Reading the interface between a minibinder and a DUF982 protein

The target is a DUF982 domain-containing protein, with this sequence: MKPDLFRRPVTILVGLGFPAEVRSVMDAYRHLAEWPASLRDTAHSIALKACRAALRGEIEAETARGLFAAFAEKHDLLAPDTDVIAASSRRHDKDPHVR

Its binding site is a mostly helical surface with an adjoining loop, mixing nonpolar, polar and charged side chains. The starting design is a helical minibinder of 82 residues: SPPYTARELIAMLARLAIRLADVDDAGAEGADPGVTARKLRQVERRLDRLERSIEELAREAPTDEVRDAIALARIVRETLNN

Computed backbone of the complex, before any changes:
Amino acid sequence: MKPDLFRRPVTILVGLGFPAEVRSVMDAYRHLAEWPASLRDTAHSIALKACRAALRGEIEAETARGLFAAFAEKHDLLAPDTDVIAASSRRHDKDPHVR
Amino acid sequence: SPPYTARELIAMLARLAIRLADVDDAGAEGADPGVTARKLRQVERRLDRLERSIEELAREAPTDEVRDAIALARIVRETLNN
């Protein structure tokens, strides 16, 4: 199995809004597998498939991380972080310049 | 030599997957079906070009990175077809 650790965690809000660090493809996969069936959309499907592929060694963990982070963003799961918010989501920021 | 490296193709495929999710999300939220169909056709045309680029790289050398690109392209194609 390829190493499944992310270079940088994806921090999501769980339960009553507590932050949890998702540090690996396996961690991300567990969250996706537990996701309510009624809320499974295209972003969920892509992230789940990418995590499975990464666990099988078919793609890099960092690729699966990107698709899991996109799923988390679409479901408003990403924990607030000043640097991360400014860098990762141009549509949430009124800053006039987008990189 | 090919115009893109396998690492570049992987990044482009990941961005295309996110775009596909965005198109589907907008459709589920009531976007005009004609607009949605046009955007899905754009996604498919982009995927077609990326798949051809992957095939060119695979003929030259089936590296680990090329195999990753193939797997990601399959994920996007399967998602687009459903």

Every structure and outcome here is a computer prediction, and none was measured at the bench. Each variant makes one mutation in the best design so far and is compared with that design.

Is I to R at position 75 harmful or helpful? In the binder's third helix, I75 rests against target K49 and A50.

Result: Very harmful, the prediction says. The variant has no reliable pose, so there are no new contacts to read. A long, charged arginine probably fits poorly against an alanine and the hydrocarbon stem of a lysine.

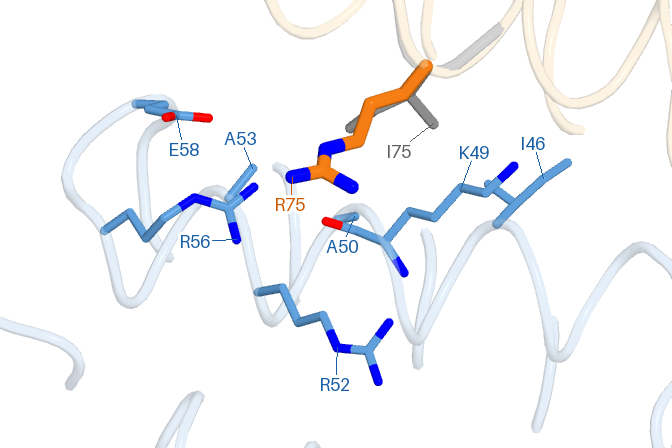
I to R at position 75, overlaid on the earlier pose, with the old side chain gray, the new one orange, and target residues including K49, A50 and A53 blue. Throughout, dashed lines are the polar contacts of just the one model drawn; some don't hold up in repeat predictions, and the text doesn't count them.

Would I to E at position 75 disrupt binding to the target? This time the isoleucine beside target K49 and A50 gives way to a negative charge.

Result: Yes, predicted binding is severely disrupted. Again no dependable pose emerges, although glutamate could in principle pair with lysine. With both charges faring badly, this spot seems to call for a nonpolar side chain.

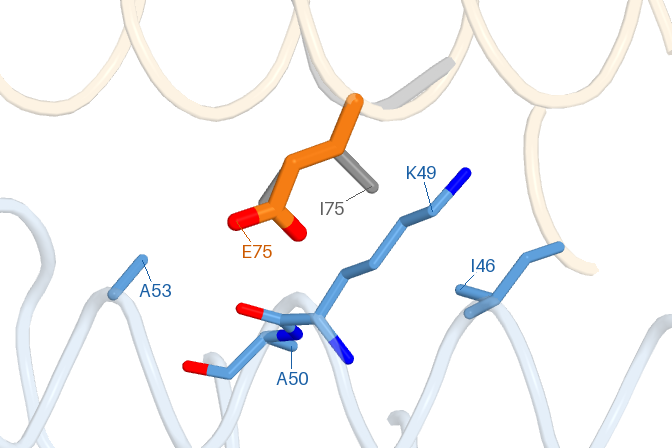
I to E at position 75, overlaid on the earlier pose, with target I46, K49, A50 and A53.

Up, down, or flat: binding after A to L at position 21? A21, in the binder's first helix, nestles among target T42, A43 and K74.

Result: Far down, as modelled. Leucine keeps those neighbors and also reaches target I46. Touching more is not the same as fitting better, and the larger side chain may crowd a place where the helices need to sit close.

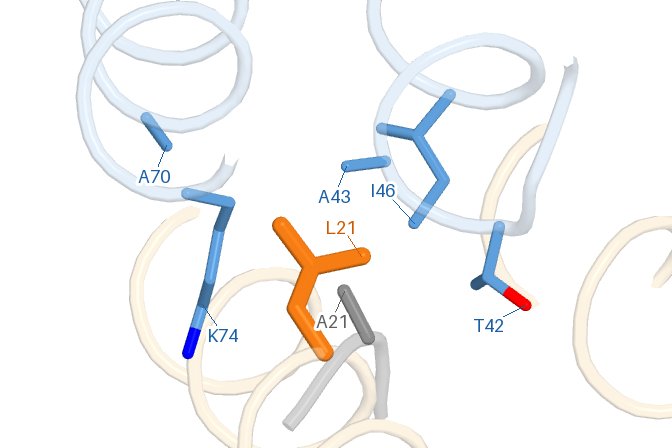
A to L at position 21, with target T42, A43, I46, A70 and K74.

Is L to F at position 72 harmful or helpful? L72, in the binder's third helix, lies against target L67.

Result: Apparently very harmful to predicted binding. Phenylalanine still meets target L67 and adds T63, so the contacts alone do not explain the drop. A flat, rigid ring may suit this surface less well than leucine's forked tip.

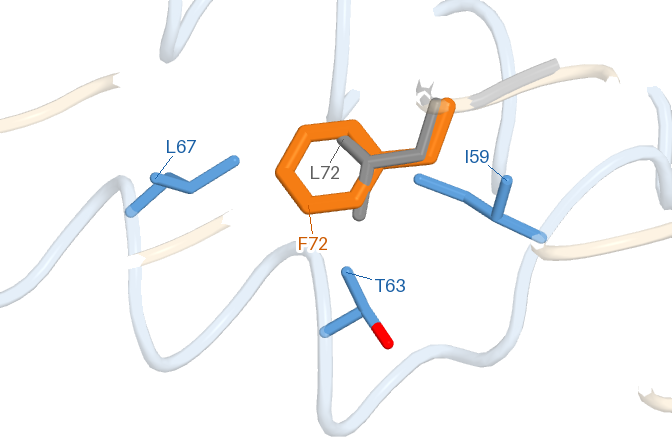
L to F at position 72, with target I59, T63 and L67.

Would D to Q at position 25 disrupt binding? D25, in the binder's first helix, sits near another negative charge, target D41.

Result: No, it enhances predicted binding. Glutamine is neutral and forms a hydrogen bond with target K74. The gain probably reflects relief from repulsion, the new bond, or both. This variant becomes the best design so far, and Q25 is carried forward.

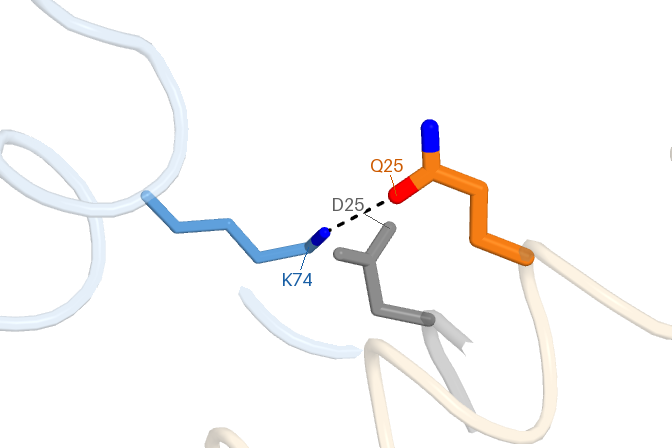
D to Q at position 25, with target K74.

Up, down, or flat: binding after D to K at position 24? Binder D24, next door in the first helix, touches target T42 and hydrogen-bonds to it.

Result: Sharply down in the prediction. Lysine still touches T42 but loses the bond. Binder L20 also loses contact with target T42, and binder A21 and Q25 both let go of target K74. Aspartate, which can accept a hydrogen bond from threonine, may help hold this whole stretch in place.

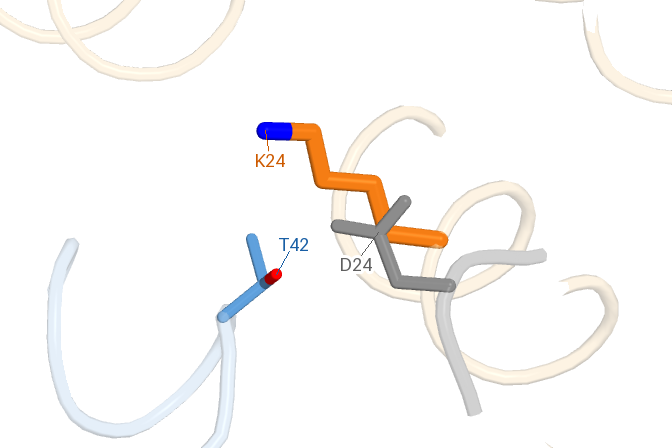
D to K at position 24, with target T42.

Is I to V at position 18 harmful or helpful? I18, in the binder's first helix, leans on target A70 and K74.

Result: Neither, as far as the prediction can tell. Valine reaches the same residues, and its similar branched, nonpolar shape probably does the same job with one carbon fewer. The best design so far keeps I18.

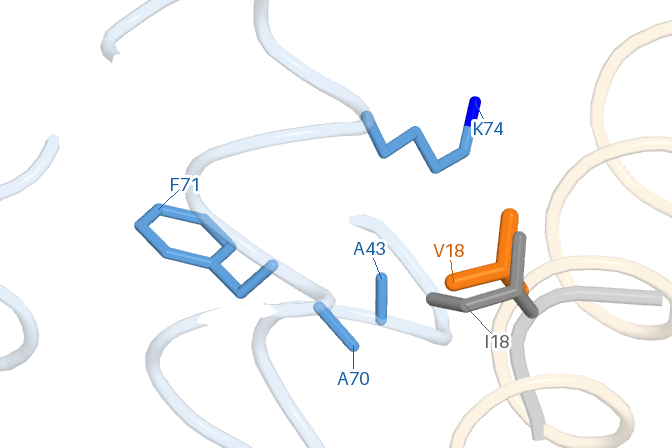
I to V at position 18, with target A43, A70, F71 and K74.

Would L to M at position 72 disrupt binding? In the best design so far, binder L72 contacts both T63 and L67 of the target.

Result: Yes, modelled binding is badly disrupted. Methionine keeps both partners, and binder T79 even gains a hydrogen bond to target K49, so the contacts offer no clear cause. Taken with phenylalanine, this suggests that being nonpolar is not enough here and that leucine's shape matters.

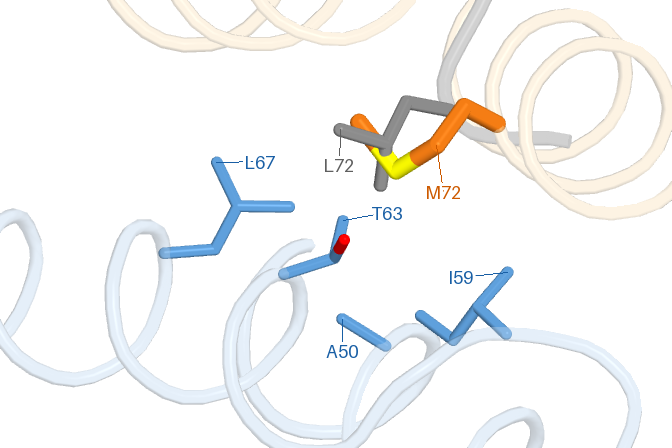
L to M at position 72, with target A50, I59, T63 and L67.

Up, down, or flat: binding after A to W at position 17? A17, in the binder's first helix, sits against target I46.

Result: Steeply down, by prediction. The binder can no longer be placed on the target with any certainty. Tryptophan's double ring probably cannot fit where a methyl group did, echoing the result at binder position 21, one helical turn away.

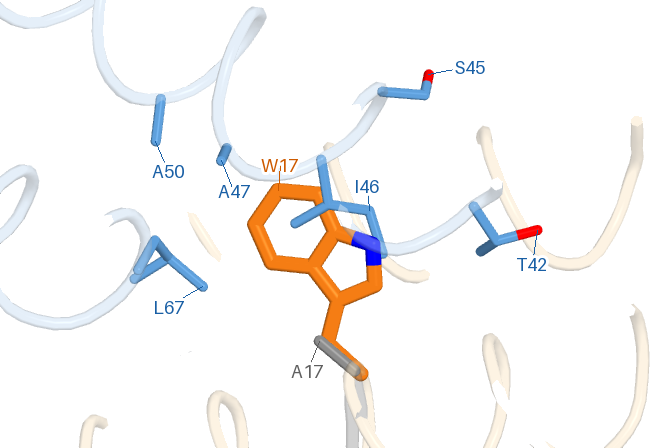
A to W at position 17, overlaid on the earlier pose, with target residues including T42, I46 and L67.

Is D to H at position 64 harmful or helpful? D64, in the binder's third helix, lies near the similarly charged target E60.

Result: Neither, in the computed comparison. Histidine removes the negative charge but only grazes E60. This repulsion may cost little, or removing it may not be enough without a new interaction. D64 stays.

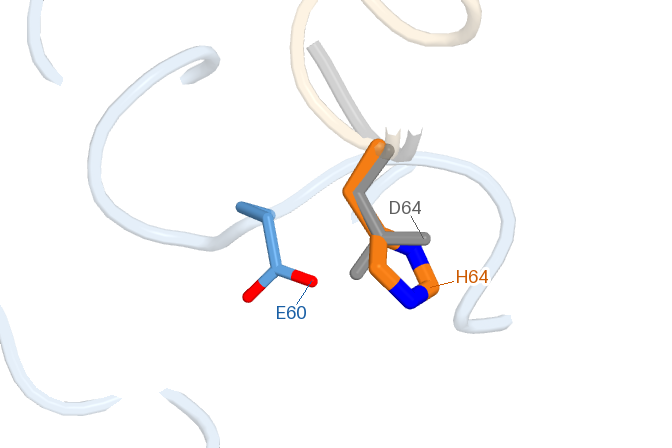
D to H at position 64, with target E60.

Would I to G at position 75 disrupt binding? Binder I75 currently fits against target I46, K49 and A50.

Result: Yes, binding is expected to suffer greatly. No trustworthy pose is found. Glycine adds neither charge nor bulk, which suggests that the isoleucine's own packing matters, though glycine may also loosen the helix.

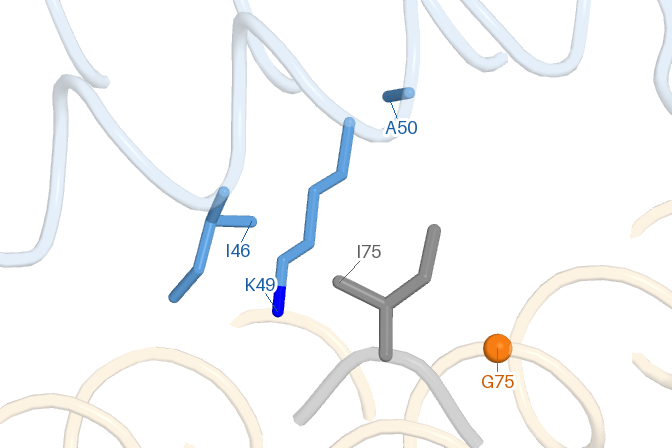
I to G at position 75, with target I46, K49 and A50.

Up, down, or flat: binding after D to Q at position 68? D68, in the binder's third helix, touches target I59, E60 and T63, with hydrogen bonds to T63 and the backbone of E60.

Result: Up, the prediction says. Glutamine gives up T63 but keeps I59, E60 and the backbone bond. Elsewhere, binder R7 gains a salt bridge with target E60, binder I18 meets target L67, and binder A71 meets target E58. Binder L20 and L72 lose touch with target T42 and L67 respectively, and binder D64 is no longer close to E60. A longer, neutral side chain plausibly suits this acidic loop and lets the interface resettle. Q68 joins Q25 in the best design so far.

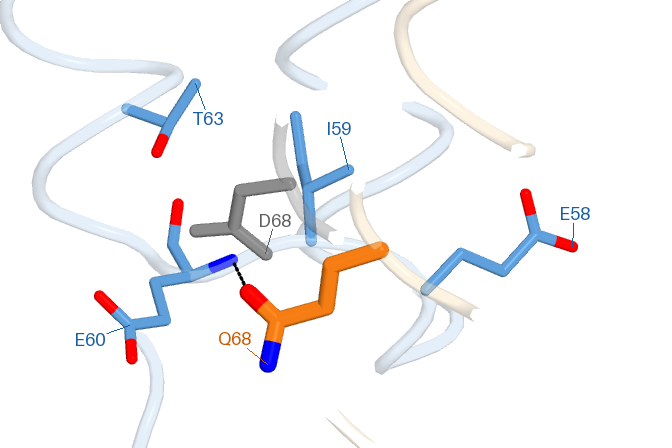
D to Q at position 68, with target E58, I59, E60 and T63.

Is N to Q at position 82 harmful or helpful? N82, at the very end of the binder, only brushes target K49.

Result: Neither, apparently, for predicted binding. Glutamine forms hydrogen bonds with target S45 and K49, but bonds at a mobile chain end may be worth little more than those to the water they replace. N82 is retained.

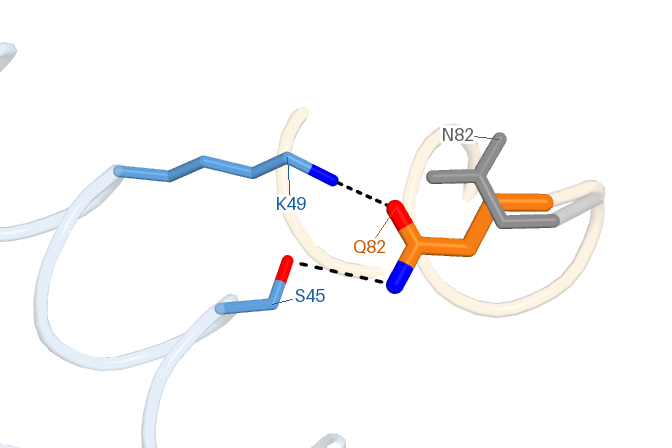
N to Q at position 82, with target S45 and K49.

Would R to E at position 46 disrupt binding? Binder R46 is in the second helix and has no consistent contact with the target.

Result: No, modelled binding looks undisturbed. Glutamate makes no lasting contact either, so the charge reversal is probably too far from the interface to matter. The mutation is not kept.

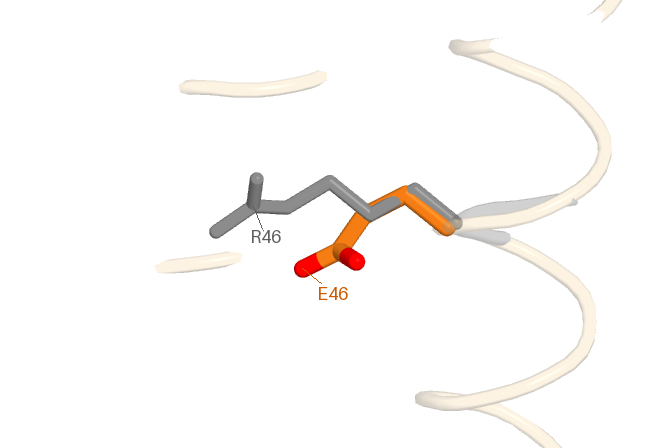
R to E at position 46, with no target residue near enough to be drawn.

Up, down, or flat: binding after R to K at position 74? Binder R74, in the third helix, makes glancing contact with target E58.

Result: Flat, as computed. Lysine keeps the positive charge but has no regular partner on the target, which suggests that the original contact contributes little. The binder keeps R74.

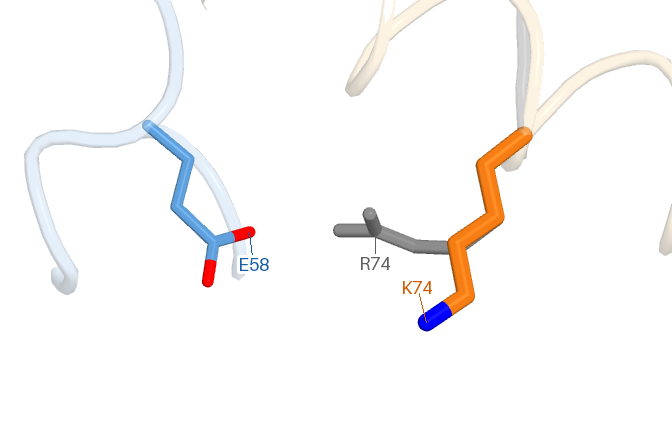
R to K at position 74, with target E58.

Is T to N at position 79 harmful or helpful? T79, late in the binder's third helix, rests on target I46 and hydrogen-bonds to target K49.

Result: Neither, by this prediction. Asparagine stays on I46 and bonds to target S45 instead. Binder I75 picks up target I46 and binder E78 forms a salt bridge with target K49, while binder A71 leaves target E58. These exchanges seem to balance, and T79 stays.

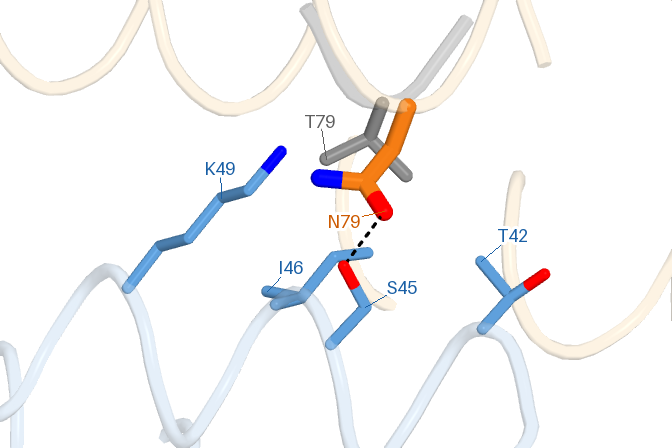
T to N at position 79, with target T42, S45, I46 and K49.

Would E to W at position 78 disrupt binding? E78, in the binder's third helix, scarcely reaches target K49.

Result: No, predicted binding is about the same. Tryptophan lies against K49, while binder T79 loses its hydrogen bond to that lysine. There is probably room for a large ring at this edge of the interface, but no net benefit. E78 remains.

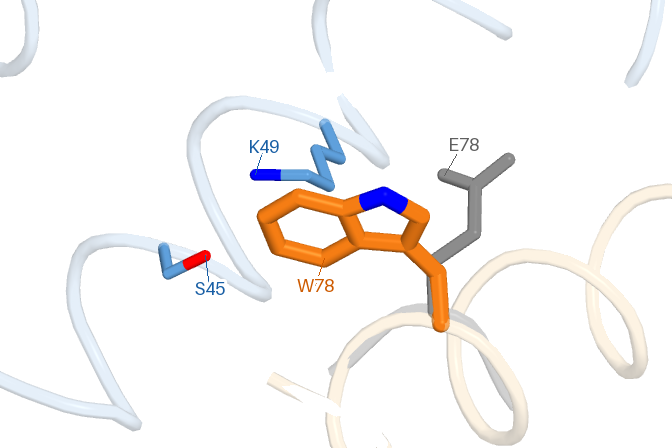
E to W at position 78, with target S45 and K49.

Up, down, or flat: binding after L to Y at position 72? With Q68 in place, binder L72 rests on target T63.

Result: Far down, in the model. Tyrosine touches target T63 and L67, while binder I18 loses its contact with L67. The ring may disturb neighboring packing, but since flexible methionine also fares badly, a need for leucine's particular shape is the likelier common explanation.

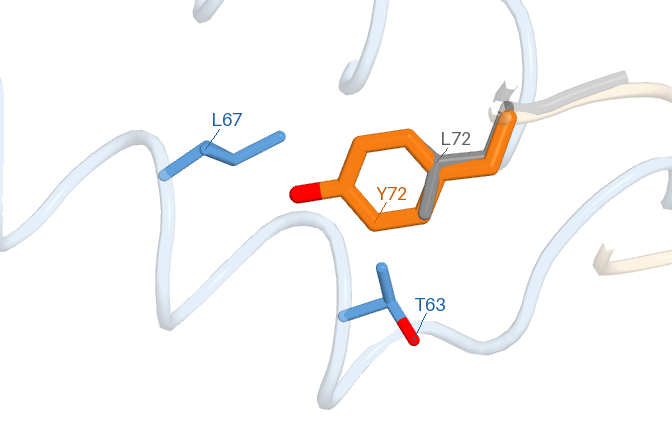
L to Y at position 72, with target T63 and L67.

Is T to E at position 79 harmful or helpful? Binder T79 still touches target I46 and shares a hydrogen bond with target K49.

Result: Neither, as predicted binding goes. Glutamate keeps I46, bonds to target S45 and forms a salt bridge with K49, which also pairs with binder E78. As with asparagine, the new polar contacts bring no clear gain, perhaps because water competes for them. T79 is kept.

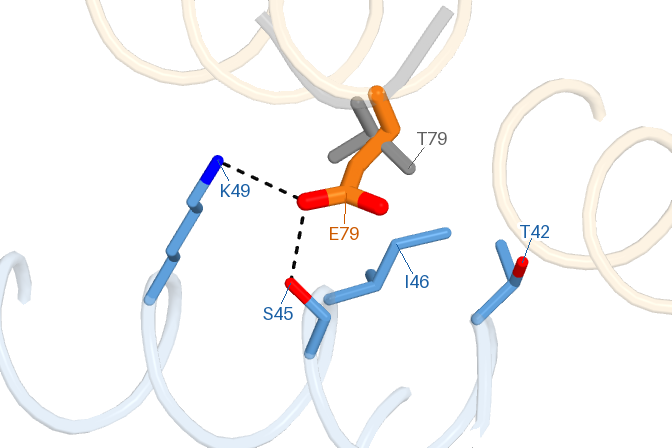
T to E at position 79, with target T42, S45, I46 and K49.

The best design overall carries D to Q at position 25 and D to Q at position 68. It is predicted to bind far better than the starting design, and its interface is modelled with confidence. Its sequence is: SPPYTARELIAMLARLAIRLADVDQAGAEGADPGVTARKLRQVERRLDRLERSIEELAREAPTDEVRQAIALARIVRETLNN

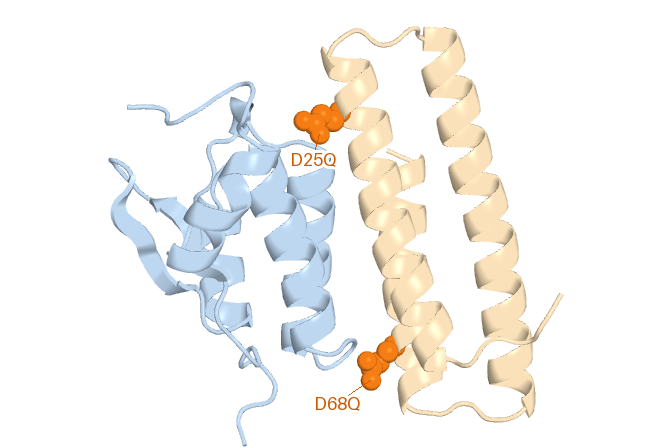
The whole final complex, with the target pale blue, the binder pale orange, and the side chains that differ from the start as orange spheres.

What does this target want from a binder? The predictions favor a closely fitted nonpolar center, supplied by the binder's first and third helices. They favor small side chains at binder positions 17 and 21, facing target I46, T42 and A43, along with isoleucine at position 75 against target K49 and A50, and leucine at position 72 beside target T63. Binder position 18, against target A70, accepts either isoleucine or valine.

Around that center, the predictions favor neutral hydrogen-bonding side chains at two places near the target's acidic residues: binder Q25, which bonds to target K74, and binder Q68, which bonds to the backbone of target E60. Aspartate still has a place where it has a partner, since binder D24 bonds to target T42 and is strongly preferred over lysine. The modelled interface also has salt bridges from binder D22 to target K74 and from binder R7 to target E60, though no variant tests them directly.

The changes to avoid, on these predictions, are bulk at binder positions 17 and 21, a charge or glycine at 75, an aromatic ring or methionine at 72, and lysine at 24. Binder positions 46, 64, 74, 78, 79 and 82 tolerate the mutations tried but gain nothing clear from them, so a snug center and suitable chemistry at positions 25 and 68 appear to count for more than extra contacts at the edges.